Mutational analysis of a nanobody designed against NusB

The target was the transcription antitermination protein NusB from Planctomycetota.

Target sequence: MKSIYRARRLTLQAMFCLDAQGNRVWNLIEEFISDSGESPEVISAARKFTREAFDNRAECDAILTRHAKHWDLNRLAMVDRNILRLAVQELRAGETPFKVIVTEAIKLAKEFSSAEAPRFINGILDAVAKEIRGETSKDDADNEIIDDLADTEDEIITDEED

Starting nanobody, numbered sequentially along the chain: QVQLQESGGGLVQAGGSLRLSCAASGTIFRVLLSGWYRQAPGKQREWVAGIFDDGKTLYADFVKGRFTISRDNAKNTVFLQMNSLKPEDTAVYYCNRLELGLPPGDQPWGKGTQVTVSS

Predicted starting complex, target first:
Amino acid sequence: MKSIYRARRLTLQAMFCLDAQGNRVWNLIEEFISDSGESPEVISAARKFTREAFDNRAECDAILTRHAKHWDLNRLAMVDRNILRLAVQELRAGETPFKVIVTEAIKLAKEFSSAEAPRFINGILDAVAKEIRGETSKDDADNEIIDDLADTEDEIITDEED
Amino acid sequence: QVQLQESGGGLVQAGGSLRLSCAASGTIFRVLLSGWYRQAPGKQREWVAGIFDDGKTLYADFVKGRFTISRDNAKNTVFLQMNSLKPEDTAVYYCNRLELGLPPGDQPWGKGTQVTVSS
């Protein structure tokens, strides 16, 4: 429990810095993770998460944009969009159960974001998970969990009109 | 909105030291990452150092071992201690403070402070 959150927390710090500074700091982010003072298990997981989310960011952003009826990815708070990018990449990778991915994303939002962010993030991740699983499989309890949370998030507007 | 003011720049001989300060004023929001950047004439702005809200730090390779970033949260101030300065460190130094609730385009920047290192 703590290790899986610590790994994602460290990953969020790395992704936030990459988002702010651009690709030129990639080598420094690898050093940042290695020198973080976290356990070897946390460091190993955070390096993997960061690499995968960074390498696949265009795909993750494309998925998020398809679900952005009332918000714009480029106008989100930086912390919210990086929580979403990490979670979407984890959903795409298929190595972590949906319930764990969403629970950890909500924990990050509760630590770092607004009171409204957990509901917003949950609704988006429910919709994304349905898209990803609807193309491949219909065979587990993840769909039922997604449905339990979906009803609360569909009408969130995150950007202002110009 | 946060307003940022850098200070502490100046002219120094190679091998010398300077301490830059970045004071924040105005409405204070939760900041995840504070940083220092520099820009020499004709060059792109480059990142120098950063400090996260939990105290973790990172440094560009060209300043490791010579520069130390720190902060004083009570005074809303971020510092850059610059030791063993070289002529190639000559630049305008900028700070920023990345607020959790803002998109990238809205993040505040300071106006900069000149550092000149003579040989």
């Amino acid at each position: 429990m703590k290790s899986i959150y610590r790994a994602r927390r460290l990953t969020l710090q790395a992704m936030f810095c990459l988002d702010a500074q651009g690709n030129r700091v990639w080598n420094l982010i690898e050093e940042f993770i290695s020198d973080s003072g976290e356990s070897p298990e946390v460091i190993s997981a955070a390096r993997k998460f960061t690499r995968e989310a960074f390498d696949n960011r265009a795909e993750c952003d494309a998925i998020l944009t398809r679900h952005a009826k009332h918000w714009d990815l480029n106008r989100l708070a930086m912390v919210d969009r990086n929580i979403l990018r990490l979670a979407v990449q984890e959903l795409r990778a298929g190595e972590t159960p949906f319930k764990v991915i969403v629970t950890e994303a909500i924990k990050l939002a509760k630590e770092f974001s607004s009171a409204e962010a957990p509901r917003f993030i949950n609704g988006i991740l429910d919709a994304v998970a349905k898209e990803i699983r609807g193309e491949t499989s219909k065979d587990d309890a993840d769909n039922e969990i997604i449905d339990d949370l979906a009803d609360t998030e569909d009408e969130i507007i995150t950007d202002e009109e110009d | 909105q946060v307003q940022l003011q850098e200070s502490g720049g100046g002219l120094v001989q190679a091998g010398g030291s300077l301490r830059l300060s970045c004071a924040a004023s105005g409405t204070i929001f939760r900041v995840l990452l504070s940083g220092w950047y520099r820009q020499a004439p004709g060059k792109q702005r480059e990142w120098v150092a950063g400090i996260f809200d939990d105290g973790k730090t990172l440094y560009a390779d060209f300043v490791k071992g010579r520069f130390t970033i720190s902060r004083d949260n009570a005074k809303n101030t971020v510092f850059l201690q610059m030791n063993s300065l070289k002529p190639e460190d000559t630049a305008v130094y900028y700070c920023n403070r990345l607020e959790l609730g803002l998109p990238p385009g809205d993040q505040p920047w300071g106006k900069g402070t000149q550092v000149t290192v003579s040989s």

All structures and binding outcomes described here were computed rather than measured.

1. The first variant combined L32→M and L33→Y in CDR1 with L98→G and P103→S in CDR3. In the starting design, the first parent, all three leucines touched target F16; L32 also reached target F112, L33 met target C17, and P103 lay against target R75. Predicted binding was essentially unchanged. M32 spread onto target L12, Q13 and V79, while Y33 kept only F16, and G98 and S103 made marginal contact. Gains and losses may have cancelled, and the parent was retained.

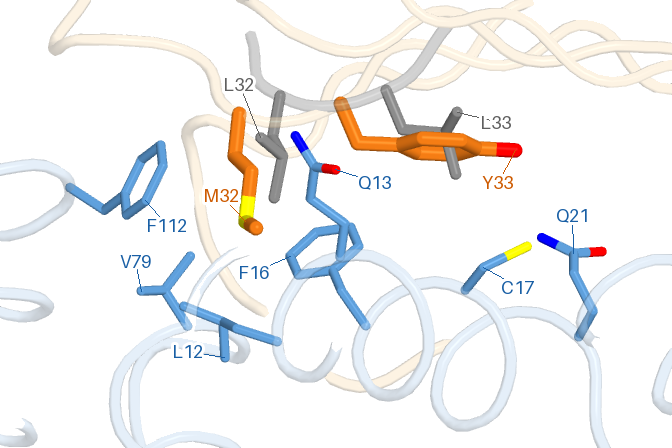
Close-up of L32→M and L33→Y with target Q13, F16, C17 and F112, showing old side chains in gray, new ones in orange and target residues in blue. In every panel, a dashed line is a polar contact in that particular model; the text goes by what most predictions agree on, which may be fewer bonds.

2. This variant carried I28→V in CDR1, D54→N and L58→V in CDR2, and L100→Y in CDR3. I28 had no stable contact, D54 formed a salt bridge with target R9 and a hydrogen bond with Q13, L58 touched target F32, and L100 touched target V79 and F112. With these mutations the nanobody was predicted to be a stronger binder, and it became the parent. Y100 kept the leucine's contacts, added target F16, and hydrogen-bonded to Q13 and, through its backbone, to V79. V58 met target L28 and E31, N54 lost the salt bridge, and V28 stayed off the interface. Tyrosine plausibly suited a hydrophobic patch with a polar edge, although no mutation was isolated.

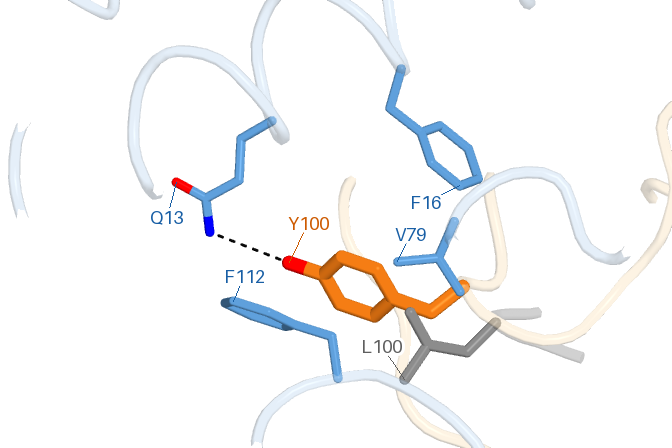
L100→Y with target Q13, F16, V79 and F112.

3. CDR3 received L98→Y, L102→E, P103→F and P104→E. L98 had rested on target F16, C17 and A20, L102 had shared a backbone hydrogen bond with target M78, and the prolines had covered target R75, M78 and R81. Predicted engagement fell sharply, and the parent was kept. The complex could not be modelled with confidence, so no contacts explained the result. Removing both prolines while adding bulk and charge may have disrupted the loop.

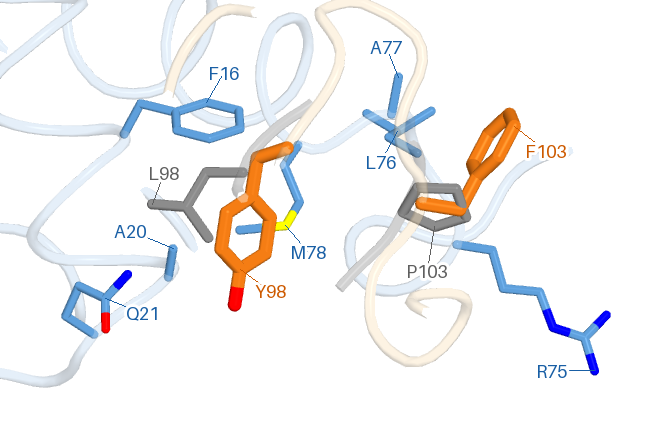
L98→Y and P103→F with target F16, A20, R75 and M78.

4. Y100→I alone replaced the tyrosine that bonded to target Q13 and lay against F16, V79 and F112. The change was predicted to hurt binding and was not kept. I100 preserved the hydrophobic contacts and made backbone bonds with target M78 and V79, but the Q13 bond disappeared, as did one between binder Y37 and target Q21. Hydrophobic contact alone apparently could not replace the tyrosine's ring and hydroxyl.

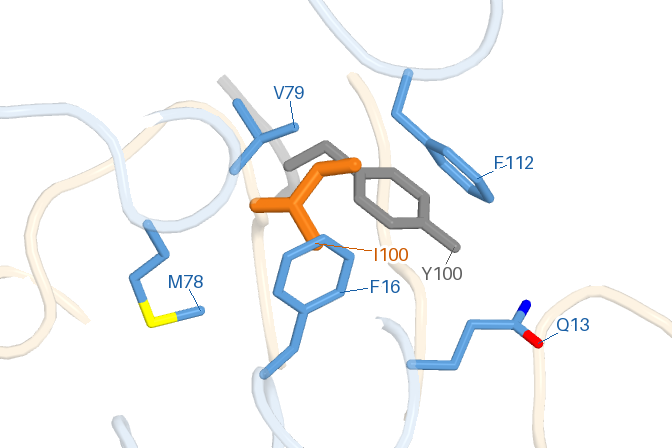
Y100→I with target Q13, F16, V79 and F112.

5. V58→H in CDR2 was paired with P103→Q in CDR3. V58 had touched target L28 and E31, and P103 target R75. The pair left the modelled hold tighter than the parent's, and both were carried forward. H58 kept the valine's contacts, reached target D35 and hydrogen-bonded to E31, while Q103 bonded to the backbone of target A77. Histidine can both pack and donate a hydrogen bond, which may suit this partly acidic helix, but the two contributions were not separated here.

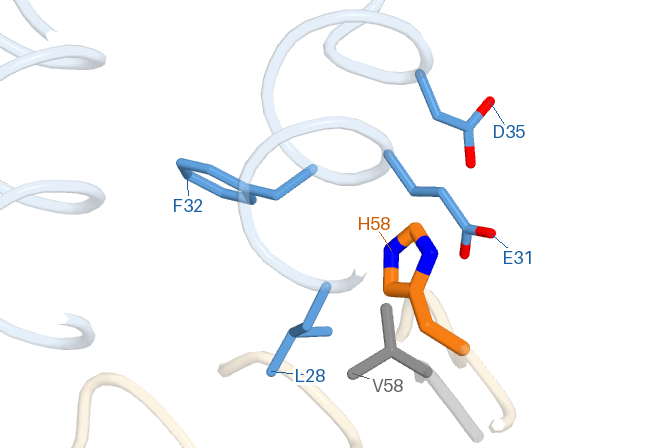
V58→H with target L28, E31, F32 and D35.

6. The next mutations were L32→Y, K56→R, Y59→W and L102→S. L32 had contacted target Q13, F16 and C17, CDR2 residue K56 had bonded to the backbone of target D35, neighbouring Y59 had grazed target E31, and L102 had touched target F16 and M78. Predicted binding was greatly reduced, and the parent stood. Y32 added a bond to the Q13 backbone, but R56 lost its hydrogen bond, W59 made no lasting contact, and S102 kept only the backbone bond to M78. Framework contacts with target R24 and V25 also vanished, suggesting a cost spread over several sites.

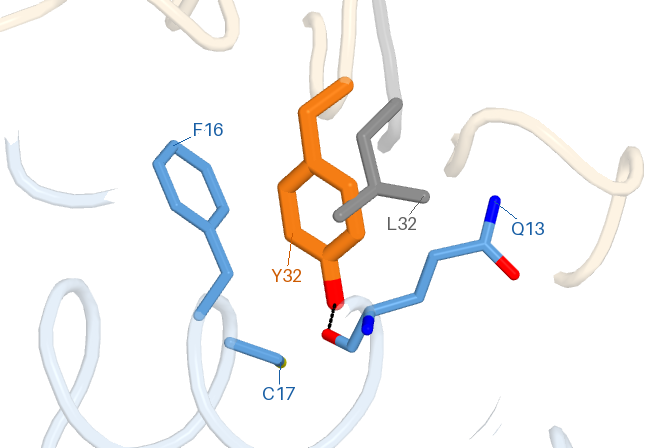
L32→Y with target Q13, F16 and C17.

7. R30→K in CDR1 accompanied Y100→F. R30 had formed a salt bridge with target E111 and touched F112, close to the like-charged R9; Y100 had bonded to target Q13 and touched F112. The result was a weaker predicted binder, which was set aside. K30 lost both favorable contacts yet stayed near R9, and F100 retained F112 but had no hydroxyl for Q13. Either loss could have been responsible.

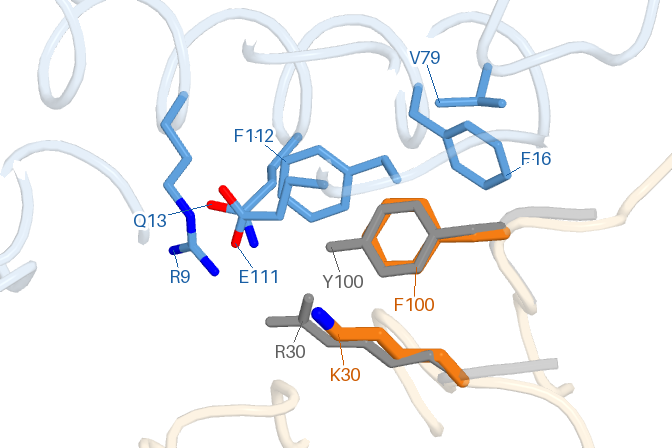
Y100→F and R30→K with target R9, Q13, E111 and F112.

8. K56→T shortened the CDR2 side chain that had lain along target D35 and bonded to its backbone. Predicted engagement remained steady, and the parent was retained. T56 only brushed target F32 and D35, suggesting that the lysine's contacts contributed little.

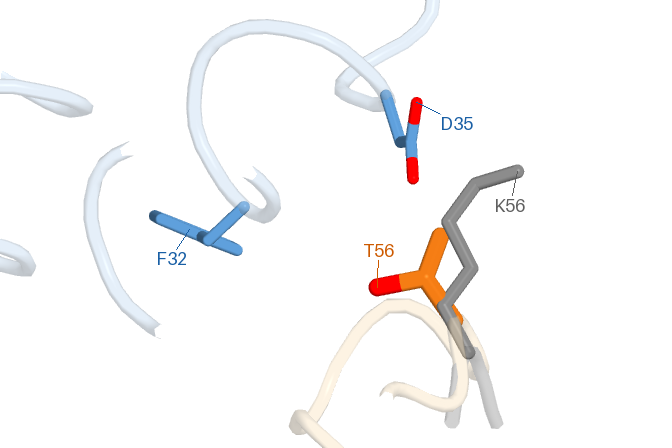
K56→T with target F32 and D35.

9. This variant combined L32→Y, L33→I, L98→Y and P104→R. L32 had touched target Q13, F16 and C17, with L33 only skimming C17 and L28; L98 had covered target F16, C17 and A20, and P104 target N74, M78 and R81. The set was predicted to hurt binding severely and was discarded. The nanobody shifted on the target, and its framework lost contacts with Q21 and R24. Y32 again bonded to the Q13 backbone, I33 grazed Q21, and Y98 exchanged C17 for M78. R104 bonded to the backbone of target D19 and A20 but sat near R81. Added bulk and charge repulsion may have outweighed the new bonds.

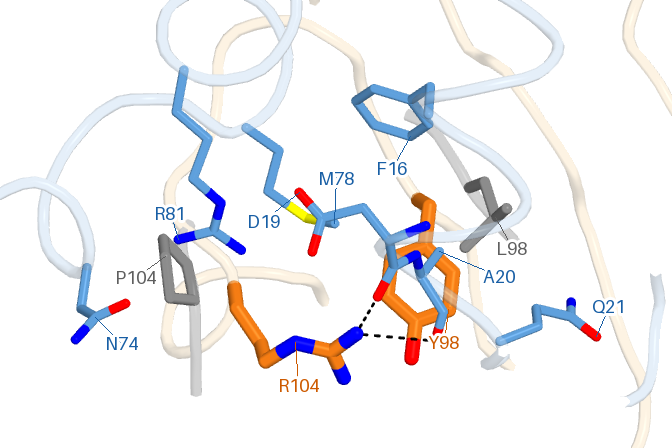
P104→R and L98→Y with target F16, D19, A20, M78 and R81.

10. L33→F enlarged a CDR1 residue that had scarcely reached target C17 and L28. It left the modelled hold as it was, and the parent was kept. F33 settled against both residues, and binder Q107 gained a hydrogen bond to target Q21. There appeared to be room for a ring, but little to gain from one.

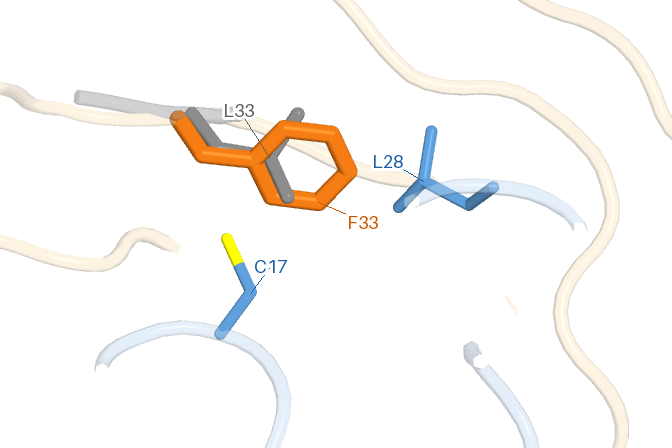
L33→F with target C17 and L28.

11. Y100→T and L102→F were made together in CDR3. Y100 had engaged target Q13 and F112, and L102 target F16 and M78. Predicted binding dropped steeply, so neither was kept. T100 touched target V79 and bonded to the backbone of F112, but its short side chain did not reach Q13. F102 retained only the backbone bond to M78. Poorer filling of the hydrophobic patch was a plausible cause.

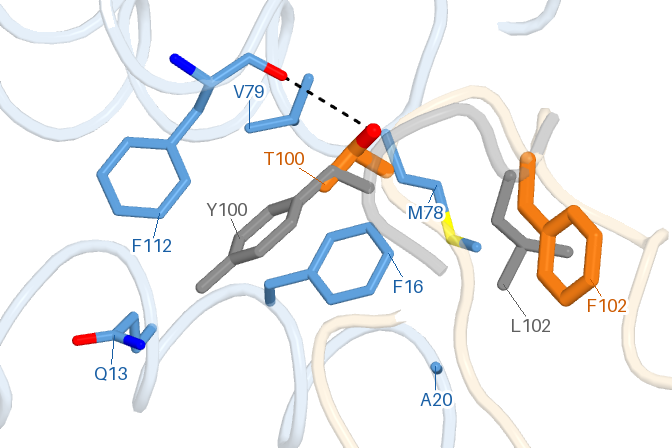
Y100→T and L102→F with target Q13, F16, M78, V79 and F112.

12. K56→R, H58→L, Y100→F and Q103→P were combined. The original residues had all made hydrogen bonds, to the target's D35 backbone, E31, Q13 and A77 backbone, respectively. The nanobody ended up a much weaker predicted binder, and the parent was retained. R56 bonded to the backbone of target F32 instead, L58 made only glancing contact with target L28, F100 lay against target F16, V79 and F112, and P103 returned to target R75. Losing the E31 and Q13 bonds together may have been costly, though the mutations were confounded.

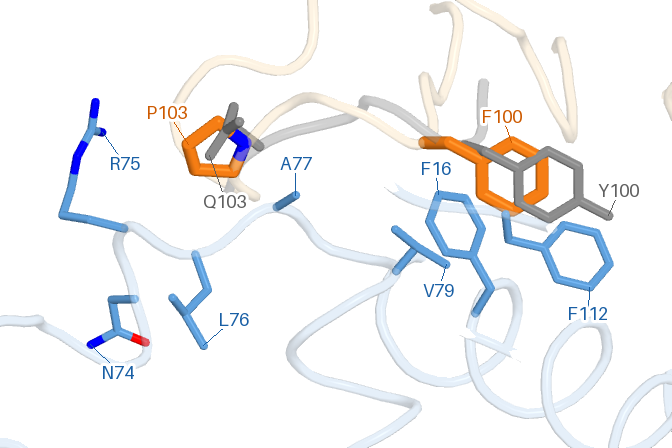
Y100→F and Q103→P with target F16, R75, A77, V79 and F112.

13. Q103→P was then made alone, replacing the glutamine that touched target A77 and bonded to its backbone. Predicted engagement intensified, and this variant became the parent. P103 rested on target R75, Y100 regained its backbone bond with target V79, and binder Q107 met target F16 and M78, although the salt bridge from R30 to target E111 was lost. Proline probably held CDR3 in a favorable shape. The new parent differed from variant 2 only by V58→H, which assigned the gain in variant 5 to the histidine.

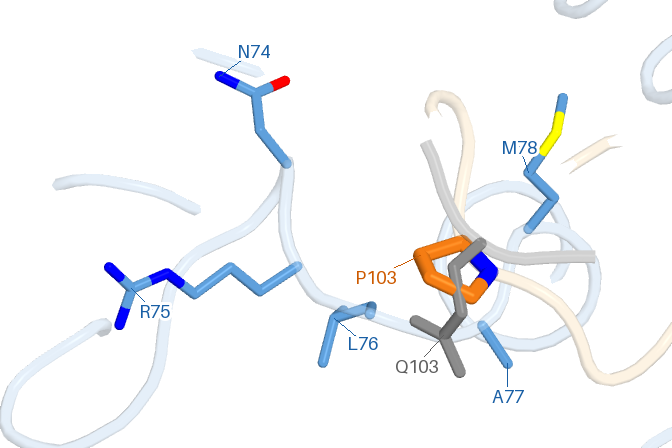
Q103→P with target N74, R75, A77 and M78.

14. K56→R was paired with Y100→F. K56 had bonded to the backbone of target D35, and Y100 had bonded to target Q13 while contacting F16, V79 and F112. The pair was predicted to hurt binding greatly and was not kept. R56 preserved the lysine's bond, and F100 preserved every contact except the bond to Q13. This pointed to the missing hydroxyl, although a cost from arginine could not be excluded.

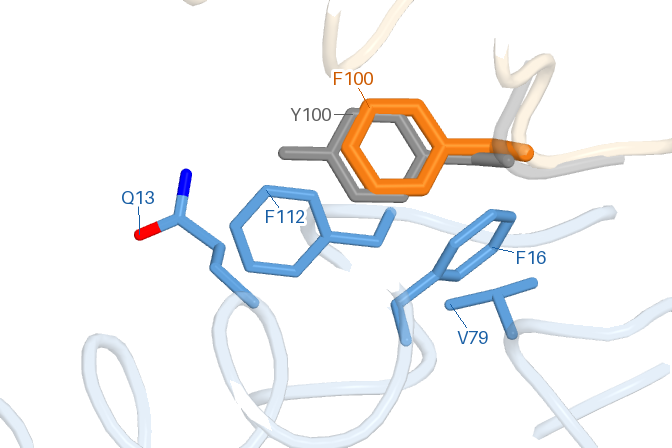
Y100→F with target Q13, F16, V79 and F112.

15. L32→T was combined with Y100→F. L32 had touched target Q13 and F16, and Y100 had the same contacts as before. The mutations left the modelled hold far looser, and the parent stood. T32 kept only F16 and F100 again lacked the hydrogen bond, so neither engaged Q13; binder Y37, Q107 and W109 also lost contacts. Every variant containing F100 had fared worse, supporting a role for the hydroxyl, though Y100→F was never tested alone.

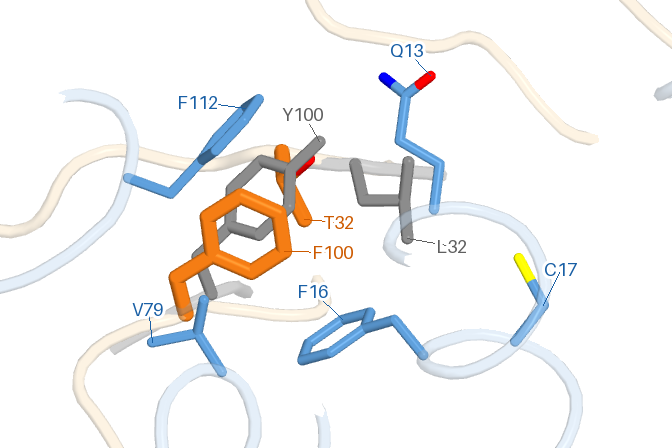
Y100→F and L32→T with target Q13, F16, V79 and F112.

16. F52→W in CDR2 and L98→F in CDR3 enlarged two hydrophobic residues. F52 had sat against target C17, L28 and F32, and L98 against target F16, C17 and A20. Predicted binding was reduced, and the parent was kept. W52 touched the same residues, while F98 exchanged C17 for Q21. The R30 salt bridge returned, but framework residues Y37 and W47 lost contacts with target Q21, R24 and V25. The larger rings may have pushed the framework away.

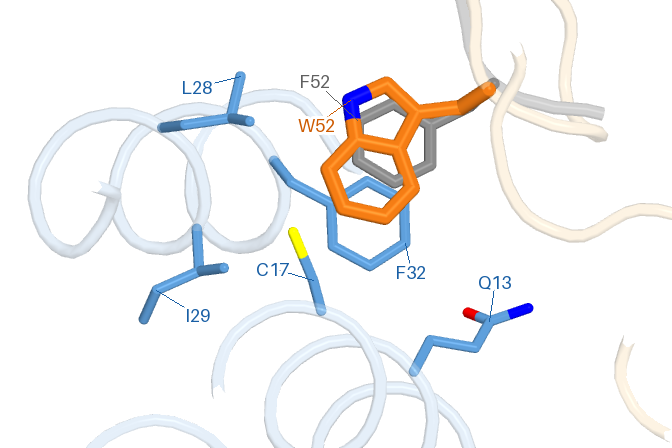
F52→W with target C17, L28 and F32.

17. L102→M altered a CDR3 residue that had engaged target M78 through a backbone hydrogen bond. The nanobody was predicted to bind much like the parent, which was retained. M102 kept that bond and added side-chain contact with target F16 and M78, while H58 lost its bond to target E31 and P103 its contact with R75. These changes may have offset one another.

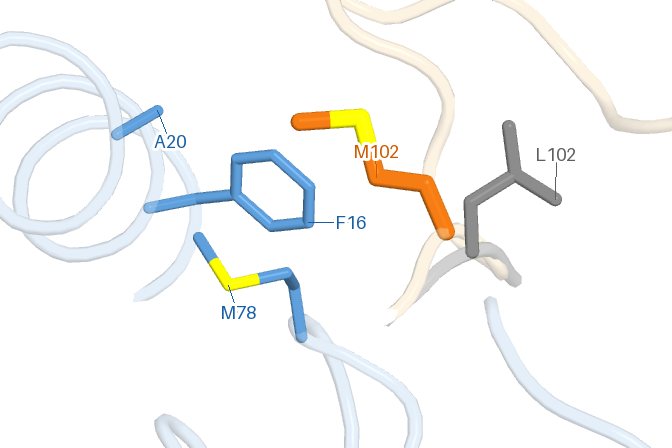
L102→M with target F16, A20 and M78.

The best design was variant 13, which differed from the start by I28→V, D54→N, L58→H and L100→Y and was predicted to bind far better.

Final sequence: QVQLQESGGGLVQAGGSLRLSCAASGTVFRVLLSGWYRQAPGKQREWVAGIFDNGKTHYADFVKGRFTISRDNAKNTVFLQMNSLKPEDTAVYYCNRLEYGLPPGDQPWGKGTQVTVSS

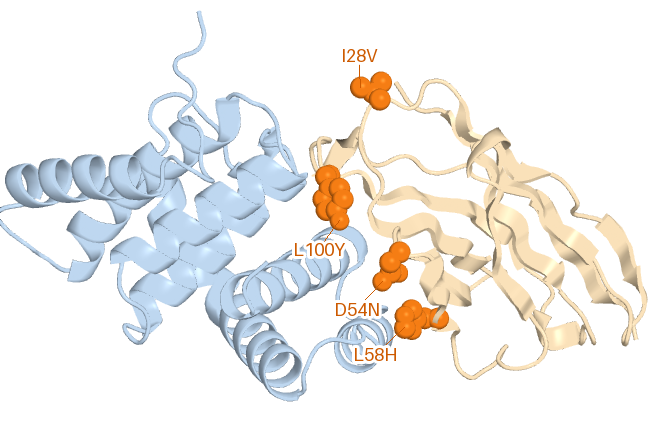
The final complex, with the target in pale blue, the nanobody in pale orange and side chains that differ from the start as orange spheres.

Overall, the predictions favored tyrosine at binder position 100, with its ring on target F16, V79 and F112 and its hydroxyl at Q13. They favored histidine at 58, beside target L28 and E31, and proline over glutamine at 103, where CDR3 ran along target R75 and M78. Binder L32, F52 and L98 covered the hydrophobic surface around target F16, C17 and F32, while framework Y37 and W47 met target Q21, R24, V25 and L28. Phenylalanine at 33, threonine at 56 and methionine at 102 were tolerated without benefit. The predictions argued against replacing Y100 and, on the weaker evidence of combined mutations, against larger rings at 32, 52 and 98, arginine at 56, and charged residues at 104.